Minibinder design against a Toxocara canis ULP protease domain protein

The target was a ULP_PROTEASE domain-containing protein from Toxocara canis.

Target sequence: MNTDLLQAKFGEPISDDLINMYCDKLNTALNGKFDGMLALQYITLEPNDLDRLITGKKPVLQILFDRKREHYVLVEWKLFDKVVTIFDSLATQQENTATALNRRLAKQILNLFQHLFKDGVVVVRYETDIAKQEDKWSCGLRTIANITYRAFDEDPTRFVYVLSISSGINCDICAIGYLFRGAIFMTHIIYT

Starting binder sequence: NDEKLKKEVKESMKDKYPNDELEIFDDDEFIYALVKEKKTGNKFLVRFDKDDKDAIPIQFLIPK

Modelled complex:
């Protein structure tokens, strides 16, 4: 594994290569439980092939890149669900969600899910209770945390992410801690 | 013509949801139809693309 590609530094966005590698390892560790977890570029470069890969027979977790905002979001379709859930750390107020789903991001969602929905009408909901992002760099880390929680059937709304420089403390999402050299750790507090 | 499009969306949504409360509004890119179901009180938003008339609308669920 190339350590330069896995290095994350506080205050710097993580690379799409790191995100793609993480998702590949995550789904491999889960024995291919999910459709999706595809490379970010595949969604935009091979849109006509997605019907074959998103079969309707497995749940879907997929990270998308919004070029307009330079921002990562997570989308989820639970098996047989009538809705796609969007986790966007910059769209945590319901009144802002329609503007966050710009035409380009919506096209990625339609390409991914349209064939799973009656008449091609994709129904979306935003999970607005996730931790709000107030910086310009952490969306990749927050999105990795969200996909990890959902992959293990955990509710990310129960957590607050604290981004800090640490001298070696790993967070309870242990797989993330082992991927990031340079001491960025996420700490969470269970909200009751 | 945005006013013509909004009128068409309003009439289509009235036909589809005749017993529900309906509010139509728009921005530069989209026309929105907010539907409040009388039976349940649930709300959802249907979004129509002004520039791609062949695009199927996307639907947003709104929590209570």
């Amino acid at each position: 594994m190339n350590t330069d590609l896995l290095q994350a530094k506080f205050g710097e966005p993580i690379s799409d290569d790191l995100i793609n590698m993480y998702c590949d390892k995550l789904n491999t560790a889960l024995n291919g439980k999910f459709d999706g977890m595809l490379a970010l570029q595949y969604i935009t470069l091979e849109p006509n092939d997605l019907d074959r890969l998103i079969t309707g027979k497995k749940p879907v977790l997929q990270i998308l890149f919004d070029r307009k905002r330079e921002h990562y979001v997570l989308v989820e379709w639970k098996l047989f669900d009538k809705v796609v859930t969007i986790f966007d750390s910059l769209a945590t107020q319901q009144e802002n969600t329609a503007t966050a789903l710009n035409r380009r991001l919506a096209k990625q969602i339609l390409n991914l899910f349209q064939h799973l929905f009656k008449d091609g009408v994709v129904v979306v909901r935003y999970e607005t209770d996730i931790a709000k992002q107030e910086d310009k760099w952490s969306c990749g880390l927050r999105t990795i945390a969200n996909i990890t929680y959902r992959a293990f059937d955990e509710d990310p709304t129960r957590f607050v992410y604290v981004l800090s420089i640490s001298s070696g403390i790993n967070c309870d999402i242990c797989a993330i801690g082992y991927l990031f050299r340079g001491a960025i750790f996420m700490t969470h507090i269970i909200y009751t | 013509n945005d006013e013509k499009l909004k009128k068409e969306v309003k009439e289509s949504m009235k036909d589809k949801y005749p017993n529900d409360e309906l509010e139509i509004f728009d921005d530069d890119e989209f026309i929105y139809a907010l539907v409040k179901e009388k039976k349940t009180g649930n709300k959802f938003l249907v979004r129509f693309d002004k520039d791609d008339k062949d695009a199927i609308p996307i639907q947003f669920l709104i929590p209570k």

All structures and outcomes here were computed, and none has been tested experimentally.

1. F60Y with L61I probably left the binder holding the target much less tightly, by the prediction. In the starting design, binder F60 lay against target A98, L101, V124 and Y126, while binder L61 touched target V83 and V123 and paired its backbone with V124. The variant could not be placed reliably, so there were no new contacts to explain the loss. The starting design was kept.

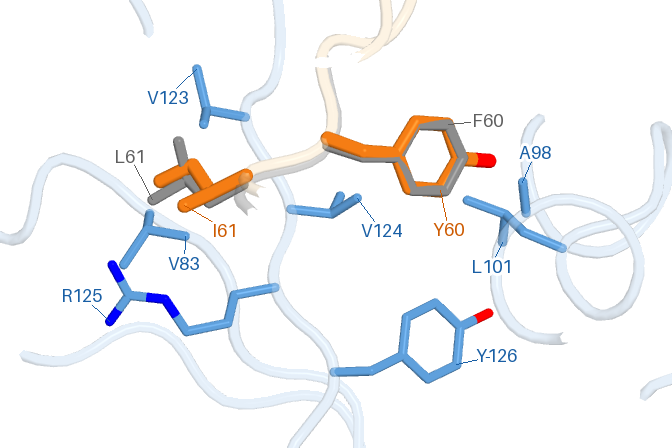
F60Y and L61I near target V83, L101, V123 and V124, with old side chains gray, new ones orange and target residues blue. The close-ups each come from a single predicted structure, whose polar contacts are dashed; only those that persist from model to model count as bonds in the text.

2. Introducing F30S, F60Y and P63F was predicted to lower binding sharply relative to the starting design. Binder S30 only grazed target R103, where the phenylalanine had packed, and binder F63 hardly reached target Q94. Binder Y60 kept the same neighbors, but binder R47 lost its hydrogen bond to the target A98 backbone. The added hydroxyl may have suited this largely nonpolar patch poorly, although the other substitutions could also have contributed.

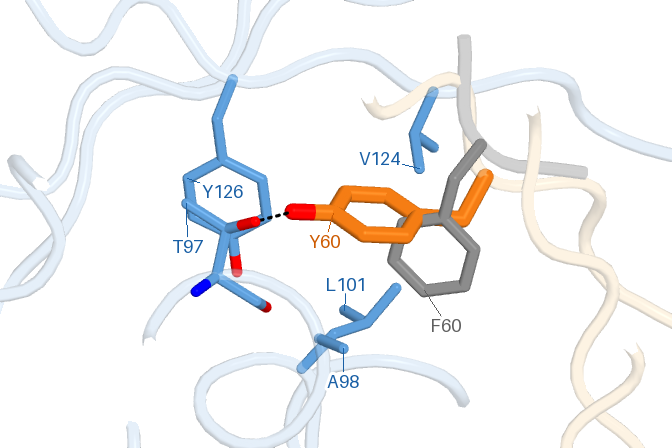
F60Y among target T97, A98, L101, V124 and Y126.

3. According to the prediction, R47L, D51Q and Q59W made the binder much worse at holding the target. Leucine could not supply binder R47's hydrogen bonds to the target backbone at A98 and L101, and neutral Q51 on the binder touched target R103 without the former salt bridge. Binder W59 kept its backbone pairing, but its packing moved from target V123 to V121. The lost polar interactions were a plausible cause.

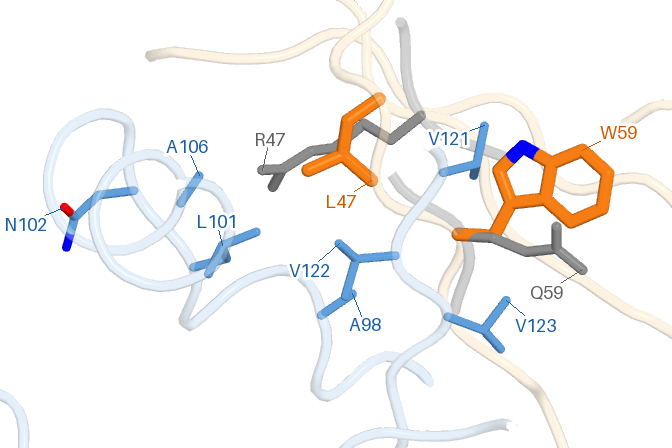
Q59W and R47L with target A98, L101, V121 and V123.

4. R47M with L61T rendered the binder about as potent as the starting design in predicted binding. Binder M47 rested on target L101 in place of arginine's hydrogen bonds. Binder T61 kept the backbone bond to target V124 but gave up contact with V83 and V123. The binder also shifted, pairing its P57 with the target V122 backbone, which may have offset the losses. Neither substitution was carried forward.

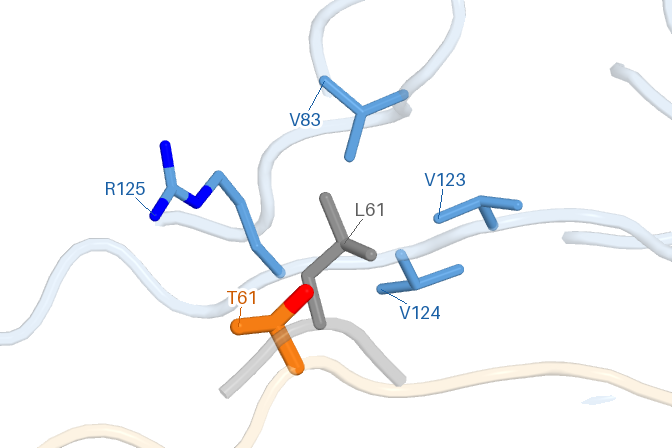
L61T beside target V83, V123, V124 and R125.

5. D51E, A55Q and I56T were assessed, and the binder outperformed the starting design in predicted binding. Binder E51 preserved the salt bridge to target R103, and binder Q55 reached target L110, where alanine had made no lasting contact. Binder I56 had simply leaned on target G120 and V121, whereas threonine hydrogen-bonded to target Q114 and the G120 backbone. A small polar side chain seemed to suit this loop, though its effect was not isolated. This variant became the best design so far.

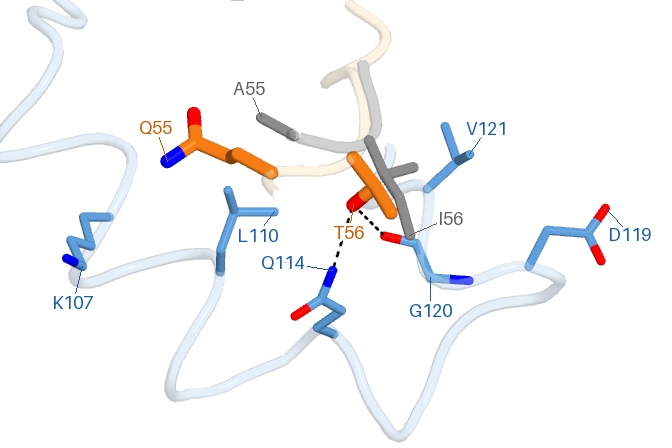
I56T and A55Q near target L110, Q114, G120 and V121.

6. The E29N, F60M and P63E variant was predicted to bind worse than the best design so far. Binder N29 still touched target R103 but lost the salt bridge and backbone hydrogen bond. Binder M60 kept target L101 and V124 and added T97, but let go of A98 and Y126, and binder E63 lost proline's contact with target Q94. Either the missing charge pair or the exchange of a flat ring for a flexible chain could have mattered.

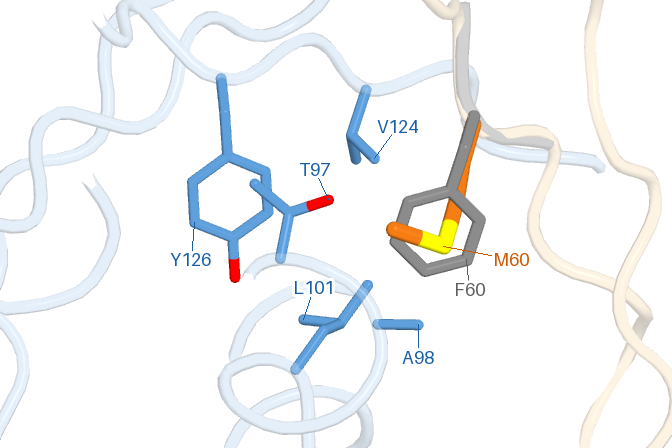
F60M with target T97, A98, L101, V124 and Y126.

7. E29D with E51M probably left binding about as tight as in the best design so far, as modelled. Binder D29 reproduced glutamate's interactions with target R103, while binder M51 lay against that arginine without a salt bridge. The charge at binder position 51 therefore seemed dispensable here, with positions 29 and 49 still acidic. The substitutions were not kept.

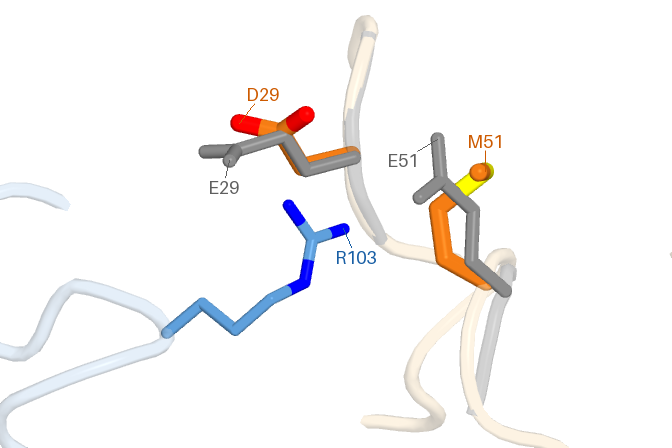
E29D and E51M around target R103.

8. Introducing L45I and Q59M was predicted to raise binding. Binder L45 had only brushed target A98, whereas isoleucine, which branches closer to the backbone, settled against it. Binder Y32 also gained contact with target A98 and T99. Binder M59 retained glutamine's backbone bonds to target V122 and V124 and its contact with V123, a valine that plausibly preferred a nonpolar partner. Binder T56 lost target G120 and binder I58 lost target L101, but both substitutions were carried into the new best design so far.

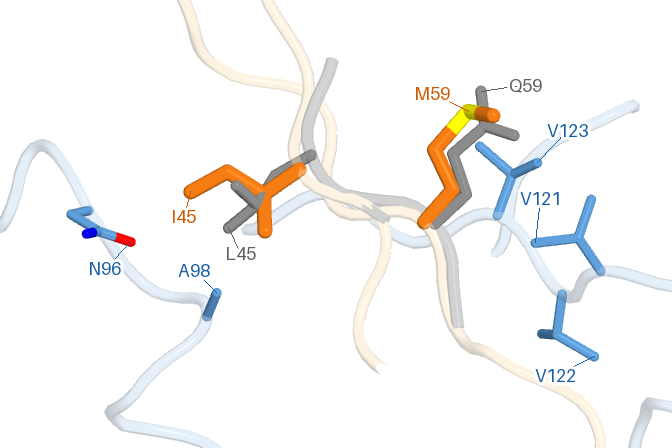
Q59M and L45I with target A98, V122 and V123.

9. According to the prediction, R47H and M59W made the binder far worse at holding the target. Binder H47 touched target L101 without arginine's hydrogen bonds to the backbone. Binder W59 spread over target V121 and V123, while binder T56 lost target L110 and Q114, and binder E29 lost its salt bridge to target R103. As in variant 3, tryptophan arrived together with the loss of R47, so their effects could not be separated.

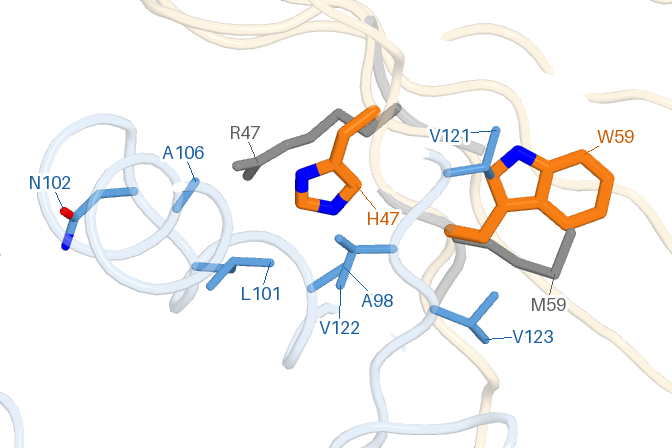
M59W and R47H near target A98, L101, V121 and V123.

10. I58L, F60Y and L61V rendered the modelled binder much less potent than the best design so far. Its fourth strand appeared to slip by one residue. Binder Y60 took over M59's backbone bonds to target V122 and V124, while M59 moved onto target A106 and L110, where binder I58 had sat. Binder L58 now paired with target V122, and binder V61 merely touched target V124. Even conservative substitutions could apparently combine to upset the strand alignment.

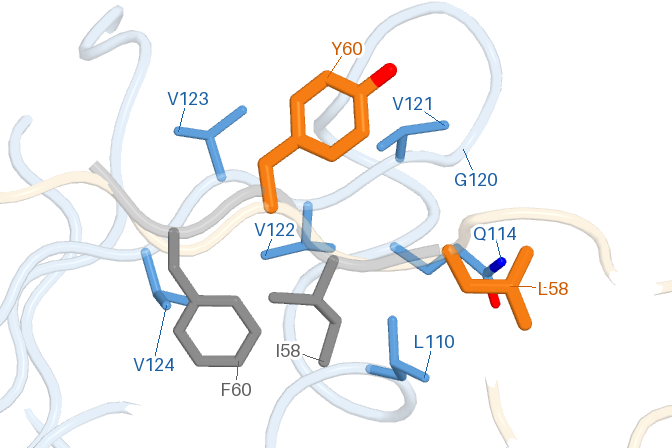
F60Y and I58L with target L110 and V121 through V124.

11. E51M and F60Y were assessed, and predicted binding fell far below that of the best design so far. Binder M51 gave up the salt bridge to target R103, and binder Y60 held on to target L101 and V124 but lost T97 and A98. Since E51M had been tolerated in variant 7, albeit in a different background, the tyrosine hydroxyl was the likelier problem.

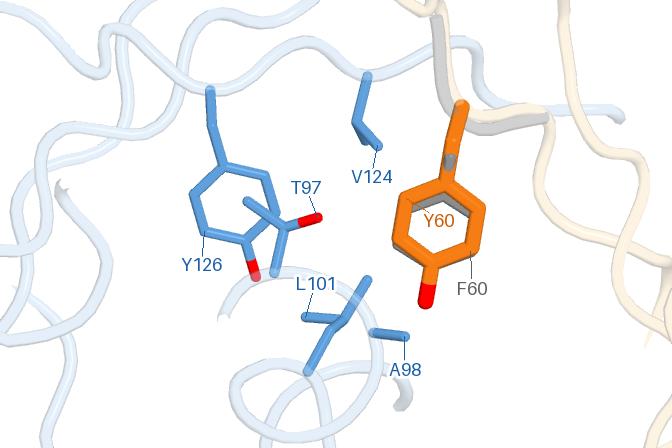
F60Y beside target T97, A98, L101 and V124.

12. The T56Y and F60L variant was predicted to bind much worse. Binder T56 had touched target L110 and V121 and hydrogen-bonded to Q114, whereas tyrosine found no stable partner. Binder L60 contacted target A98, V124 and Y126 but no longer T97 or L101. Tyrosine may have been too bulky for the loop site, and leucine too small to replace the phenylalanine ring.

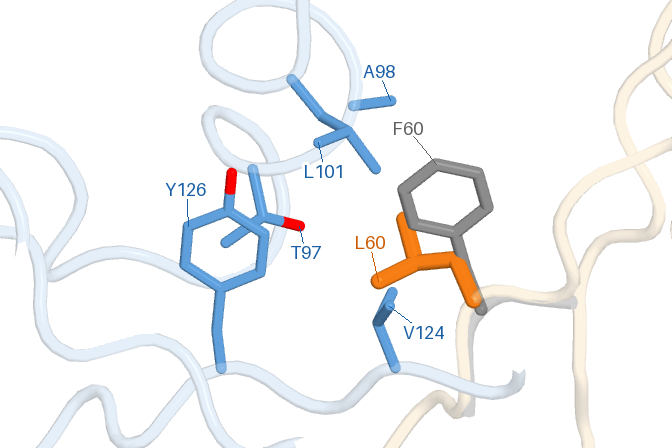
F60L among target T97, A98, L101, V124 and Y126.

13. F30D with I58M probably left the binder attached much less tightly, by the prediction. Binder D30 lost the ring's contact with target R103 and formed no steady salt bridge in return, so an extra acid was apparently no substitute for packing. Binder M58 kept isoleucine's contacts with target A106, L110 and V124 and added I109, but neighboring binder P57 lost its backbone bond to target V122. The longer side chain may have disturbed the start of the strand.

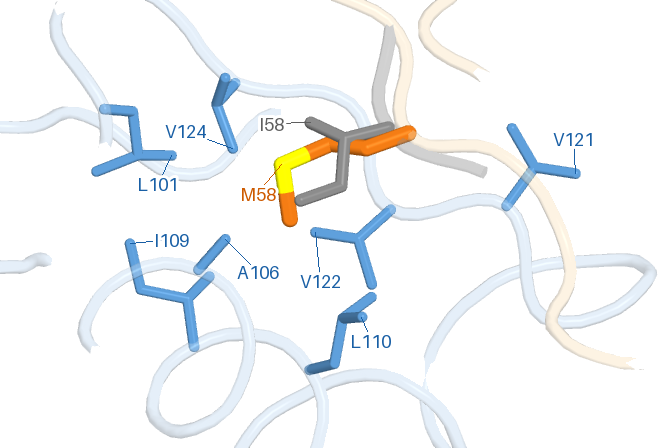
I58M with target A106, I109, L110 and V124.

14. Introducing I45F and R47W was predicted to lower binding greatly. Binder F45 lost isoleucine's contact with target A98. Binder W47 lay against target L101 and A106 but lacked arginine's hydrogen bonds to the A98 and L101 backbone. Large rings seemed a poor match for this target loop, which offered a small alanine surface and backbone oxygens.

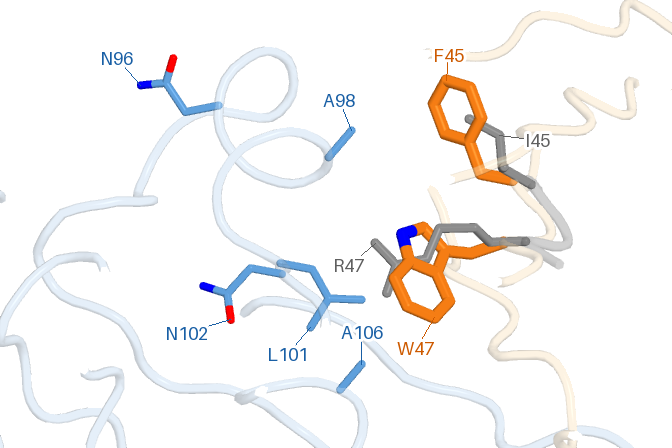
R47W and I45F near target A98, L101 and A106.

15. According to the prediction, I58K and L61I made the binder much worse at holding the target. The binder moved, and its K58 kept target L110 and paired with V122 but lost A106 and V124. Binder I61 packed against target L101 and V124 without leucine's backbone bond to V124. The cost of burying a charge in isoleucine's hydrophobic site may have driven the rearrangement.

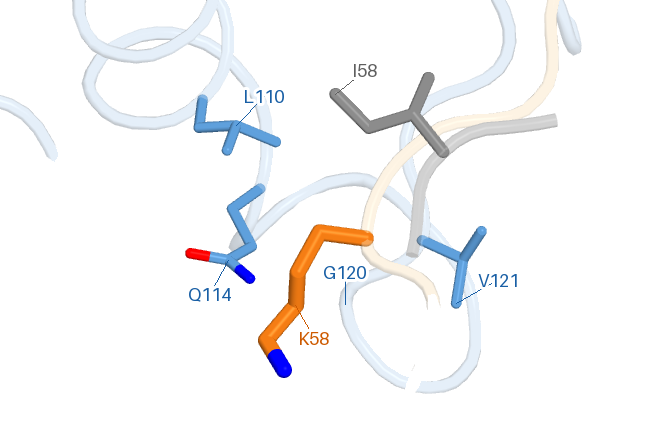
I58K near target L110, Q114, G120 and V121, with the old binder laid onto the new pose.

16. D49A with E51M rendered the binder far less potent in predicted binding than the best design so far. Both binder acids had formed salt bridges with target R103, and no reliable placement emerged without them. Given the tolerance of E51M in variant 7, either D49 was especially important or removing both charges was too much.

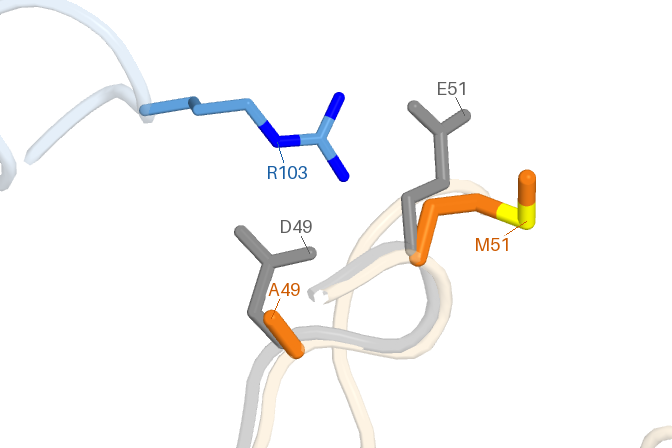
D49A and E51M around target R103, with the variant laid onto the earlier design's pose.

17. K4E and M59E were assessed, and the binder underperformed the best design so far in predicted binding. Position 4, in the binder's first helix, had no lasting target contact before or after. Binder E59 kept the backbone pairing and touched target V121 as well as V123, while binder P57 lost its bond to target V122. A carboxylate probably suited these valines less well than methionine did, though an indirect effect of K4E remained possible.

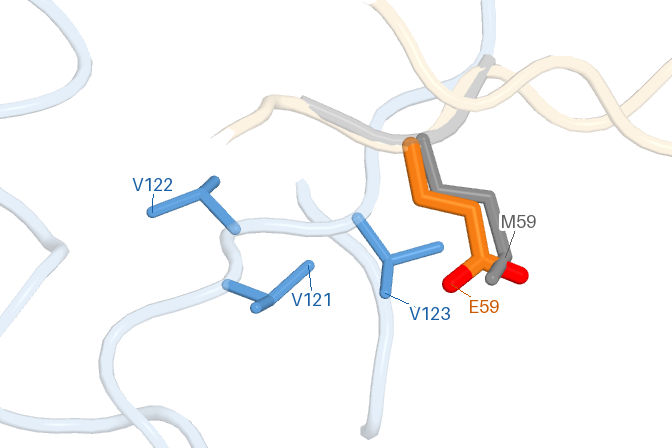
M59E beside target V121, V122 and V123.

18. The F25Y, I45S and D49K variant was predicted to bind much worse. Binder F25, in the first strand, had made no steady target contact, whereas binder I45 had rested on target A98 and binder D49 had paired with target R103. The new complex was too uncertain to read contacts from. Lysine might have repelled the arginine, and serine would have offered less packing surface.

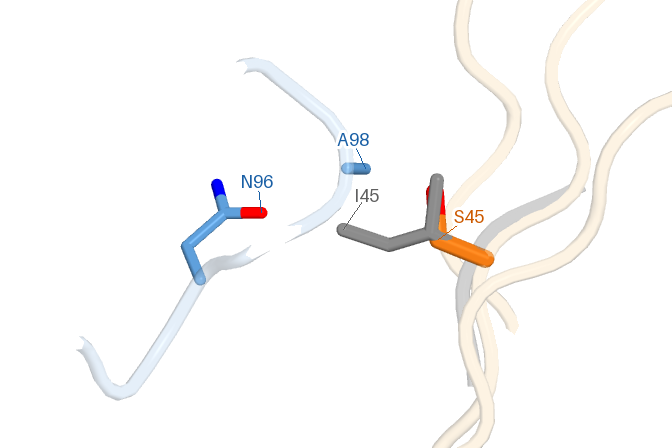
I45S near target N96 and A98, with the variant laid onto the earlier design's pose.

The best design overall was variant 8, which carried L45I, D51E, A55Q, I56T and Q59M. It was predicted to bind far better than the starting design, with a confidently modelled interface.

Final binder sequence: NDEKLKKEVKESMKDKYPNDELEIFDDDEFIYALVKEKKTGNKFIVRFDKEDKDQTPIMFLIPK

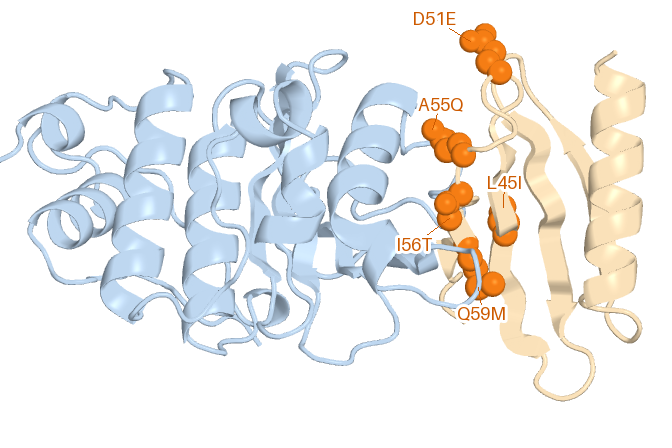
The whole final complex, with the target pale blue, the binder pale orange and side chains that differ from the start as orange spheres.

Taken together, the predictions favored a binder strand that paired with target V122 and V124 through the backbones of binder P57, M59 and L61. Its preferred side chains were nonpolar: isoleucine at 58 against target A106 and L110, methionine at 59 over target V123, and phenylalanine at 60 against target A98, L101 and V124. In the preceding binder loop, they favored Q55 against target L110 and a small, hydrogen-bonding T56 beside target Q114.

Around target R103, the predictions favored acids at binder positions 29 and 49 and the ring of F30, with position 51 more forgiving. The target loop around A98 was best matched by binder Y32 and I45 for packing and R47 for hydrogen bonds to its backbone, although methionine at 47 was tolerated alongside L61T in a shifted pose.

Because substitutions always came in groups, the things to avoid were inferred from patterns. The predictions disfavored every variant that replaced binder F60, even with tyrosine, and every one that replaced F30, D49 or I58. They also disfavored variants with aromatic rings at binder positions 45, 47, 56 or 59, or with a charge at 58 or 59.